Student: The target is a glutaredoxin from actinomycetes, a small redox protein, and the sequence may cover only one of its domains. Target sequence: MEPRVTFYSRQGCHLCDEARLVLEKVVGDDYTEVDIDADEELRERFTNEVPVTYVDGKQHDFWRVSEERLRAALARSPE
The binder is a nanobody (VHH) of 112 residues. Starting sequence: EVQLVESGGGLVQAGGSLRLSCVASGILVRYHQMAWYRQPPGNERDWVATIFEDYIKYADSVKGRFTVSRDNAKNTLYLQMNSLEPEDTATYYCWDHDTDIWGQGTLVTVSS

Predicted starting complex, target first:
């Protein structure tokens, strides 16, 4: 089963580090982290946006992640 | 008890300007990710802008016309709206992303 949460990030990103702590608190390691610098298309799309968090394929949050809002989003069925 | 109170709305002619204020209590705006949303009459609430630390992001529809700022000493978030158009008519809400608390809103009406 693929994780419901996808997290776009980059190295050396203070906001990414803070958001990751919240993700780990809520879902442990049950998320996919995507390094935007590993792909030129991702870098172009996300360079001024990171971090960006998706839940079930929909953009959920950017920059910071709220534990309460993330838990509420995950309480909804994926379909 | 987090509270956000918007003010500064009113009636303005197209091409005019307004500055909205959002006074916060129970949080320090300096440390929170905060946003402006608006709800046009009979429509859903639309994102306008978000600010966190030195990062600011705007919806495409307001870029170049609206500016978000804050005054940490007054614990207040501002939305400067220039070159207003009738389509900007809406109730404007301040939102604190980190606590998920909304203000009660302030009405902006832009007449042609």
Which part of the target does it sit on?

Tutor: A patch built mostly from one loop: Trp63, Arg64, Val65 and Ser66 of the target. Around it lie Asp61 and Phe62 on a strand, Glu49 on another loop, and Leu15 and Arg69 on helices. So the site mixes greasy surface (Leu15, Phe62, Trp63) with charge of both signs. Keep in mind that the structures and the binding outcomes alike are computed, not measured, and may be mistaken.

Student: And the binder's side?

Tutor: All three of its loops take part. In CDR1, Gln33 hydrogen-bonds to the backbone of Phe62 and Arg64. In CDR2, Thr50, Phe52, Tyr55 and Lys57 cover the greasy part, and Lys57 also pairs with Glu49. In CDR3, Asp98 forms a salt bridge with Arg64, His97 bonds to Asp61, Arg69 and the backbone of Arg64, and Trp95 and Asp100 lie against Arg69. Binder residues are counted straight along the chain, not by an antibody scheme.

Student: Take a first variant with two mutations, Tyr55Val in CDR2 and Asp100Asn in CDR3. Tyr55 touches the target's Leu15 and Trp63, and Asp100 rests on Arg69. What happens?

Tutor: The variant is much less likely to bind, by the model, so the parent sequence stays as it is. Val55 keeps Trp63 but loses Leu15, while Asn100 still sits on Arg69. A likely reason is that valine is too small to span both greasy residues, though the lost charge at position 100 could matter as well.

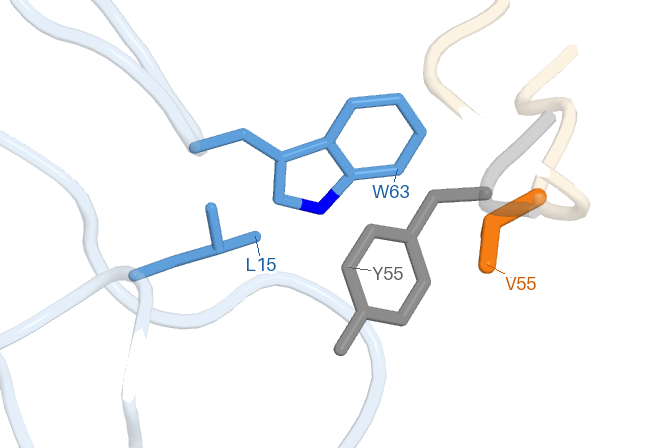
Tyr55Val beside the target's Leu15 and Trp63, with the old side chain in gray, the new one in orange and the target in blue. The close-ups each come from a single predicted structure, whose polar contacts are dashed; a bond that most other predictions lack is treated as absent in the text.

Student: What if position 55 keeps a ring? The next variant pairs Tyr55Phe with Trp95Leu. Tyr55 is again the residue on Leu15 and Trp63, and Trp95, in CDR3, lies against Arg69.

Tutor: This one is strongly disfavored by the calculation, and the parent sequence is kept. The model finds no placement it trusts, so there are no new contacts to read. Leucine takes an aromatic ring away from Arg69, which may hurt, but the two mutations can't be separated here.

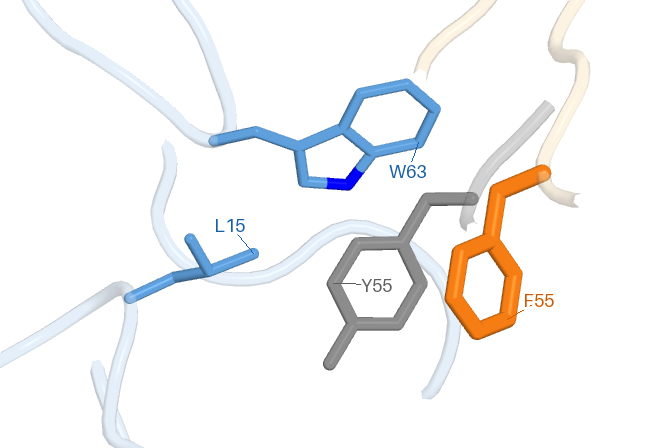
Tyr55Phe, drawn with Leu15 and Trp63 of the target.

Student: Now His32Glu in CDR1 with Asp98Tyr in CDR3. His32 only grazes the target's Arg64, whereas Asp98 holds that arginine in a salt bridge.

Tutor: The pair is predicted to bind far worse, and neither mutation is carried forward. Again the model can't settle on a pose. Swapping Asp98 for tyrosine removes the negative charge that faces Arg64, a plausible cause, although Glu32 changes at the same time.

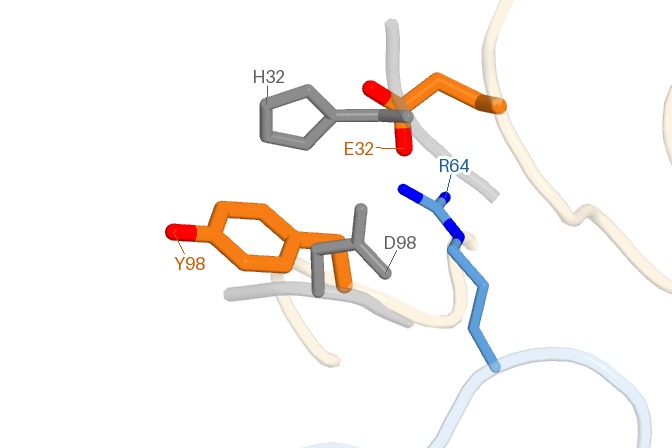
His32Glu and Asp98Tyr near the target's Arg64.

Student: Suppose two side chains are stripped back to almost nothing: Phe52Gly in CDR2 and Asp98Gly in CDR3. Phe52 covers Leu15, Trp63 and Arg64, and Asp98 has its salt bridge with Arg64.

Tutor: Together they are predicted to diminish binding severely, so the parent sequence doesn't change. No reliable pose comes out. Glycine offers neither an aromatic surface nor a charge, which probably leaves this part of the target poorly held, but the variant doesn't say which loss counts more.

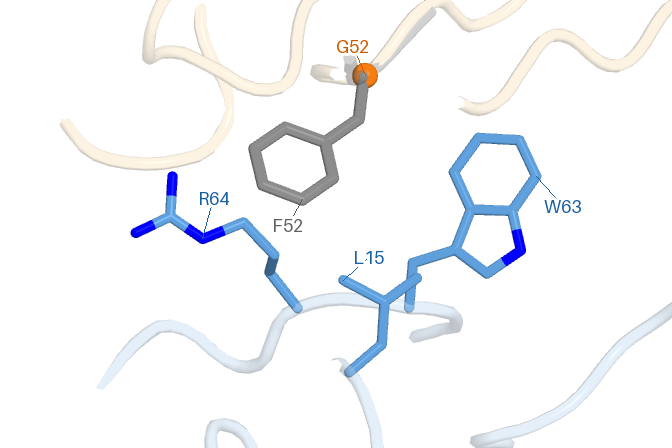
Phe52Gly, laid onto the parent's pose, with the target's Leu15, Trp63 and Arg64.

Student: Next, a single mutation, Lys57Ser in CDR2. Lys57 makes a salt bridge with the target's Glu49 and lies against Phe62 and Trp63.

Tutor: Here the model sees next to no difference, and the parent sequence keeps its lysine. Ser57 hydrogen-bonds to Glu49 and still touches Phe62 and Trp63. Perhaps a small polar side chain does enough at this spot to make up for the missing charge.

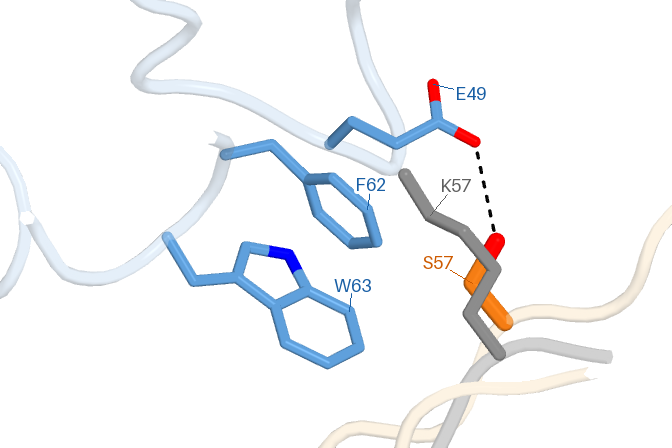
Lys57Ser with Glu49, Phe62 and Trp63 of the target.

Student: Then Gln33Tyr, alone, in CDR1. Gln33 hydrogen-bonds to the backbone of Phe62 and Arg64 and also packs against Trp63 and Arg64.

Tutor: By the model, this variant is far less likely to bind, and Gln33 stays. The pose is lost, so the tyrosine's contacts are unknown. As the mutation stands alone, the predicted loss belongs to it: the likely reason is that a bulky ring replaces a slimmer side chain that matches the backbone's hydrogen bonds.

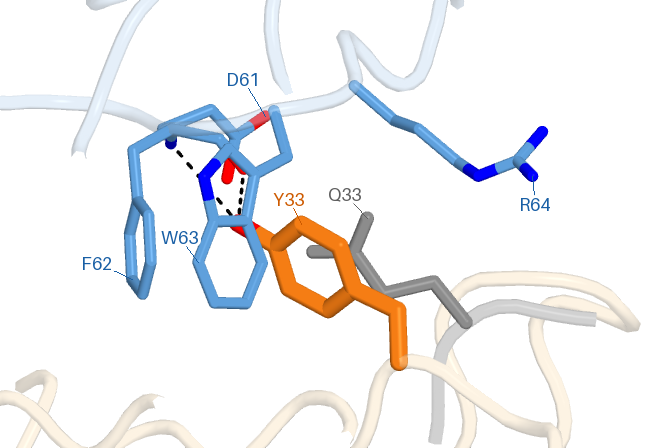
Gln33Tyr with the target's Asp61, Phe62, Trp63 and Arg64.

Student: What about Thr50Ser in CDR2 together with Asp98Tyr in CDR3? Thr50 sits on Phe62 and Trp63, and Asp98 is the salt-bridge partner of Arg64.

Tutor: Binding is predicted to be much weaker, so both mutations are dropped. Ser50 keeps both of threonine's contacts, but Tyr98 has no lasting hold on the target. Elsewhere, His97 gains a backbone hydrogen bond to Arg69 and Asp100 a salt bridge with it. The lost charge opposite Arg64 is the more visible change, and those gains don't seem to make up for it.

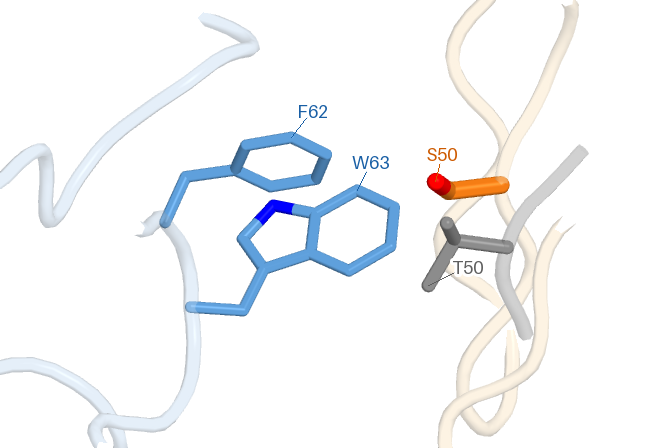
Thr50Ser over the target's Phe62 and Trp63.

Student: Consider two CDR2 mutations, Ile51Met and Tyr55Arg. Ile51 has only a faint contact with Trp63, and Tyr55 covers Leu15 and Trp63.

Tutor: This variant is favored by the calculation, so Met51 and Arg55 both join the parent sequence. Met51 still only brushes Trp63, and Arg55 touches the same two residues that tyrosine did. The contact lists therefore don't explain the gain, nor do they show which mutation brings it.

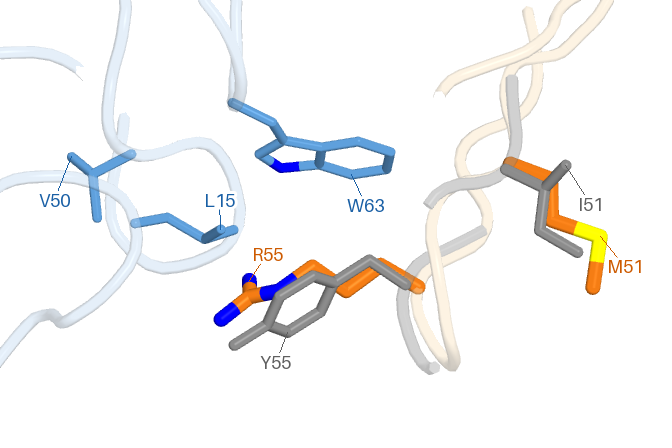
Ile51Met and Tyr55Arg with Leu15, Val50 and Trp63 of the target.

Student: With those in place, try Tyr31Met in CDR1 and Phe52Ser in CDR2. Tyr31 hydrogen-bonds through its own backbone to Arg64, and Phe52 covers Leu15, Trp63 and Arg64.

Tutor: The calculation disfavors this pair heavily, and the parent sequence is unchanged. The whole binder shifts on the target. Met31 ends up lightly touching Glu68 and Arg69, while Ser52 hydrogen-bonds to Arg69. Serine lacks the aromatic surface that phenylalanine lays over the greasy patch, which may be why the old pose isn't held.

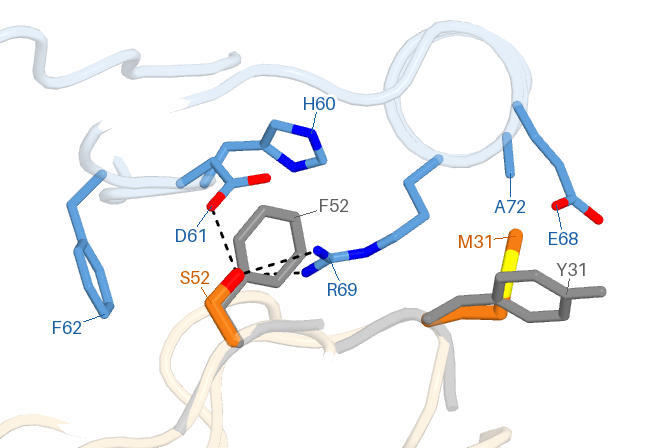
Tyr31Met and Phe52Ser in the shifted pose, the old binder laid over it, with the target's His60, Asp61, Phe62, Glu68, Arg69 and Ala72.

Student: Now Met51Val and Arg55Ile, again both in CDR2. Met51 grazes Trp63, and Arg55 reaches Leu15 and Trp63.

Tutor: The variant is predicted to bind much worse, so Met51 and Arg55 remain. Val51 makes the same faint contact as before, but Ile55 touches only Trp63. As with valine at this position, the shorter greasy side chain loses Leu15, a reasonable though unproven cause.

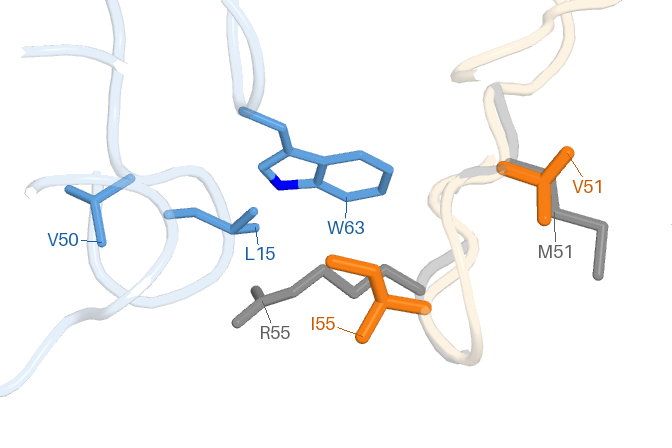
Met51Val and Arg55Ile beside Leu15, Val50 and Trp63 of the target.

Student: How about milder trims, Tyr31Phe and Phe52Ala? Tyr31 contributes its backbone hydrogen bond to Arg64, and Phe52 still spans Leu15, Trp63 and Arg64.

Tutor: Binding is again predicted to drop sharply, and the parent sequence stands. Phe31 keeps the backbone bond, but Ala52 touches only Trp63. Some contacts appear elsewhere: Glu53 pairs with Arg64, though it also comes close to the like-charged Glu18, and Arg55 bonds to the backbone of Val50. The small alanine, with no ring to cover the patch, is the likelier weak point.

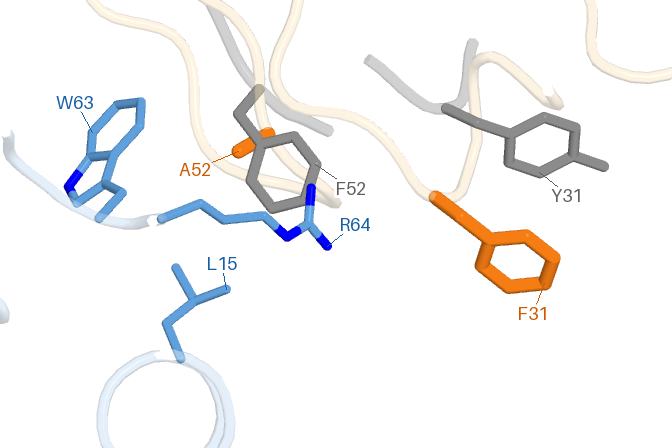
Tyr31Phe and Phe52Ala with the target's Leu15, Trp63 and Arg64.

Student: Let's return to Lys57Ser, alone, now that Met51 and Arg55 are in the parent sequence. Lys57 still has its salt bridge with Glu49 and lies against Glu49, Phe62 and Trp63.

Tutor: In this background the mutation is predicted to boost binding, and Ser57 is carried forward. It hydrogen-bonds to Glu49 and keeps Phe62 and Trp63, while Trp47, a framework residue of the binder, now touches Phe62 as well. That extra aromatic contact may help. Why the same mutation makes no real difference in the starting sequence isn't clear from the contacts.

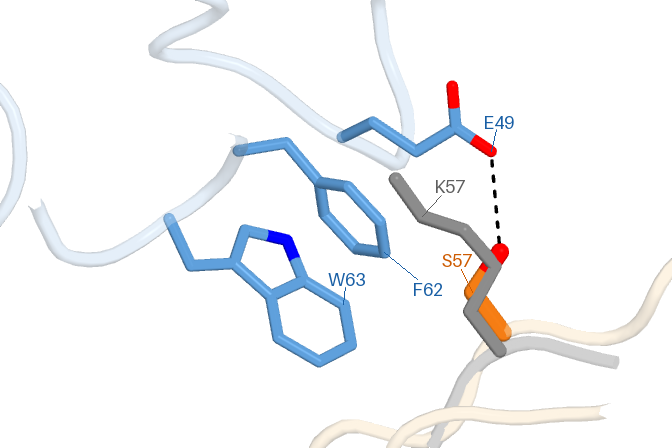
Lys57Ser, in the background with Met51 and Arg55, next to Glu49, Phe62 and Trp63 of the target.

Student: Next, Phe52Tyr and Ile56Thr in CDR2. Phe52 covers Leu15, Trp63 and Arg64, and Ile56 has only a slight contact with Trp63.

Tutor: The model rates this variant more likely to bind, so Tyr52 and Thr56 enter the parent sequence. Tyr52 stays on Trp63 and Arg64 but gives up Leu15, and Thr56 touches Trp63 as slightly as isoleucine did. No contact is added, so the gain goes unexplained, and it can't be assigned to either mutation.

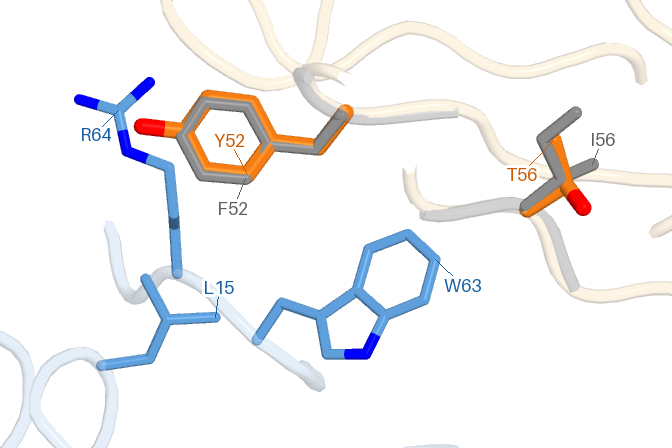
Phe52Tyr and Ile56Thr with Leu15, Trp63 and Arg64 of the target.

Student: Does it matter if the ring at 52 goes back? This variant has Tyr52Phe plus Tyr31Glu. Tyr52 rests on Trp63 and Arg64, and Tyr31 now has only a faint contact with Arg64.

Tutor: The prediction hardly moves, so the parent sequence keeps both tyrosines. Phe52 regains Leu15 alongside Trp63 and Arg64, and Glu31 hydrogen-bonds to Arg64 through its backbone. Either ring seems to cover the greasy patch well enough, although an effect of Glu31 could be hiding a difference.

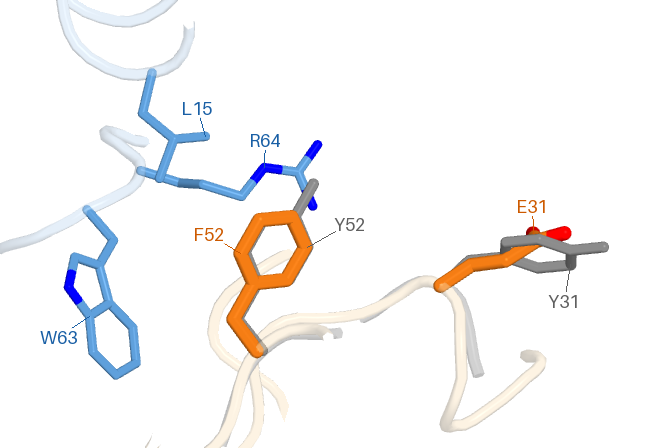
Tyr31Glu and Tyr52Phe near the target's Leu15, Trp63 and Arg64.

Student: And undoing two others, Thr56Ile and Ser57Lys? Thr56 just grazes Trp63. Ser57 hydrogen-bonds to Glu49 and sits on Phe62 and Trp63.

Tutor: That pair is predicted to bind far worse, so Thr56 and Ser57 stay. Ile56 makes the same slight contact, and Lys57 regains its salt bridge with Glu49 while touching Glu49, Phe62 and Trp63. On paper the contacts look as good as before, so they don't account for the drop.

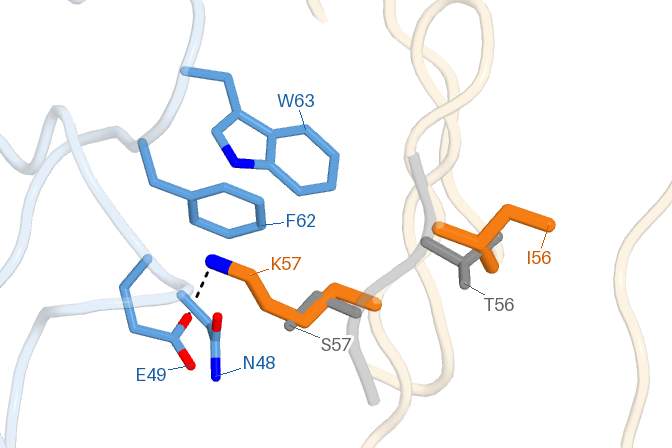
Thr56Ile and Ser57Lys with Asn48, Glu49, Phe62 and Trp63 of the target.

Student: Then a subtle one, Asp100Glu, alone in CDR3. Asp100 lies against Arg69, and glutamate carries the same charge.

Tutor: Even so, the calculation strongly disfavors it, and Asp100 is kept. Glu100 still touches Arg69, but Gln33 no longer packs against Arg64. Since the charge is the same, the extra length of glutamate is the probable culprit.

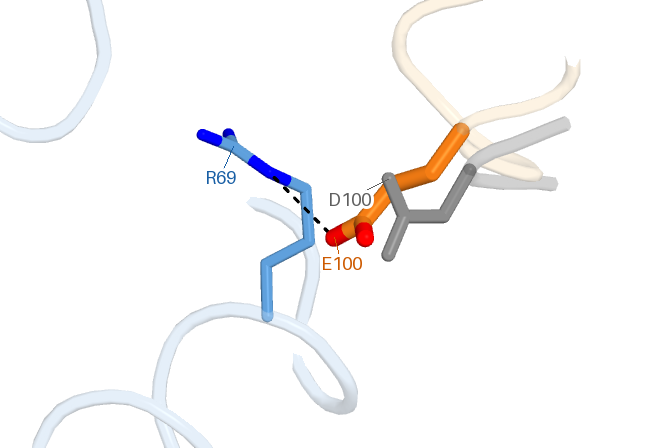
Asp100Glu against the target's Arg69.

Student: Could a different ring suit position 33? The mutation is Gln33Trp, on its own. Gln33 still bonds to the backbone of Phe62 and Arg64 and packs against Trp63 and Arg64.

Tutor: By the model, this variant is much less likely to bind, so glutamine stays. As with tyrosine, no dependable pose emerges. Tryptophan is larger still and lacks glutamine's amide, which fits the idea that this spot wants a slim, polar side chain.

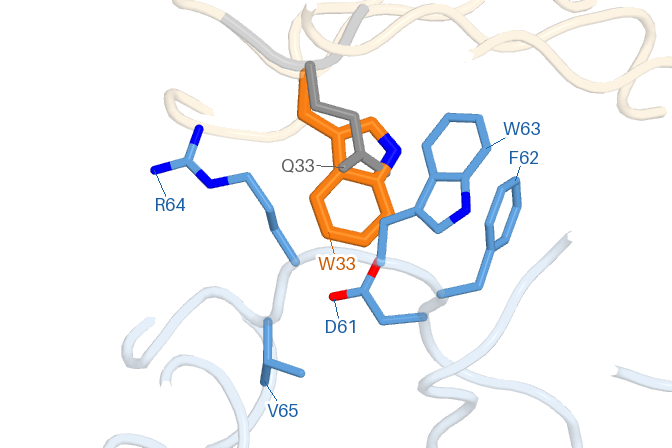
Gln33Trp, laid onto the parent's pose, with the target's Asp61, Phe62, Trp63, Arg64 and Val65.

Student: What about more aromatic surface in CDR2, with Arg55Trp and Ser57Tyr? Arg55 covers Leu15 and Trp63, and Ser57 bonds to Glu49 and touches Phe62 and Trp63.

Tutor: Predicted binding falls a long way, and neither mutation is kept. Trp55 holds the same two residues, and Tyr57 keeps the bond to Glu49 while adding contact with Asn48. More contact doesn't bring a better prediction here. Two large rings may simply be too bulky, but the contacts don't prove it.

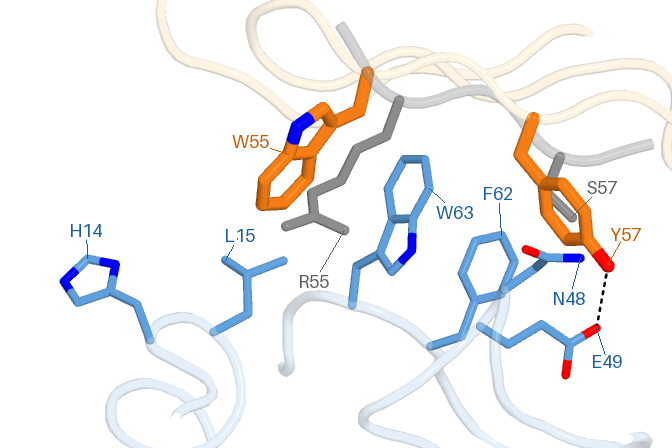
Arg55Trp and Ser57Tyr with the target's His14, Leu15, Asn48, Glu49, Phe62 and Trp63.

Student: Last pair: His32Ala in CDR1 and Met51Ile in CDR2. Both old residues sit at the edge, His32 lightly on Arg64 and Met51 lightly on Trp63.

Tutor: Despite that, the variant is predicted to bind far worse, and the parent sequence holds. Ala32 has no steady contact, and Ile51 brushes Trp63 as methionine did. His97 gains a hydrogen bond to Arg69, while Gln33 stops packing against Arg64. Such faint direct contacts don't explain so large a drop.

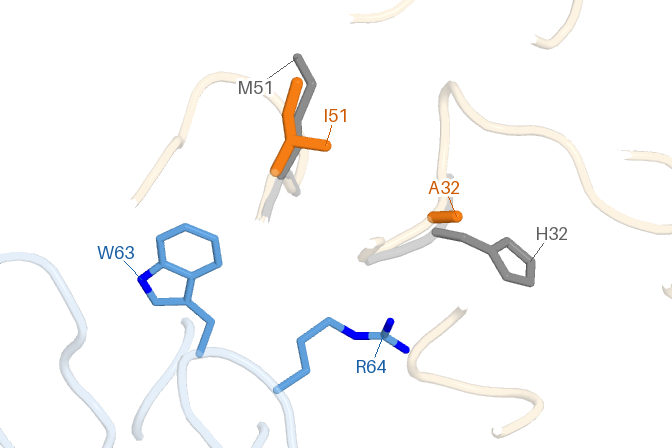
His32Ala and Met51Ile near Trp63 and Arg64 of the target.

Student: So which design comes out on top?

Tutor: The one with Ile51Met, Phe52Tyr, Tyr55Arg, Ile56Thr and Lys57Ser, all in CDR2. It is predicted to bind far better than the starting sequence, with a confidently modelled interface. Final sequence: EVQLVESGGGLVQAGGSLRLSCVASGILVRYHQMAWYRQPPGNERDWVATMYEDRTSYADSVKGRFTVSRDNAKNTLYLQMNSLEPEDTATYYCWDHDTDIWGQGTLVTVSS

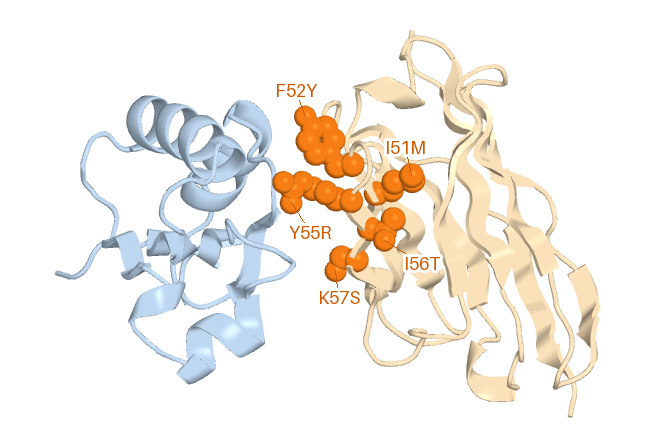
The whole final complex, with the target in pale blue, the binder in pale orange and the side chains that differ from the start as orange spheres.

Student: What does this target want from a binder, then?

Tutor: The predictions favor a slim polar side chain at position 33, where Gln33 bonds to the backbone of Phe62 and Arg64. Both aromatic replacements fail there on their own, so that is among the firmest lessons. Position 100 favors aspartate against Arg69: even glutamate, tested alone, is too much.

Position 98 seems to want a negative charge facing Arg64. Every variant without Asp98 does badly, though always with a second mutation present. Position 52 appears to need an aromatic ring over Trp63 and Arg64. Tyrosine and phenylalanine both serve, while glycine, serine and alanine appear only in variants that fall far behind.

At position 55, arginine looks best, reaching Leu15 and Trp63, but it arrives together with Met51. Valine and isoleucine lose Leu15, and phenylalanine and tryptophan also sit in poor pairs. Position 57 favors a small polar serine near Glu49, Phe62 and Trp63, with a benefit that depends on the rest of the sequence.

Trp95 on Arg69 and Thr50 on Phe62 and Trp63 are worth keeping, though neither is tested alone. His97, which bonds to Asp61 and the backbone of Arg64, is never changed, so its importance is only inferred.

What to avoid is bulk at position 33, small side chains at 52, loss of the acid at 98, and the belief that more contacts must mean a better prediction.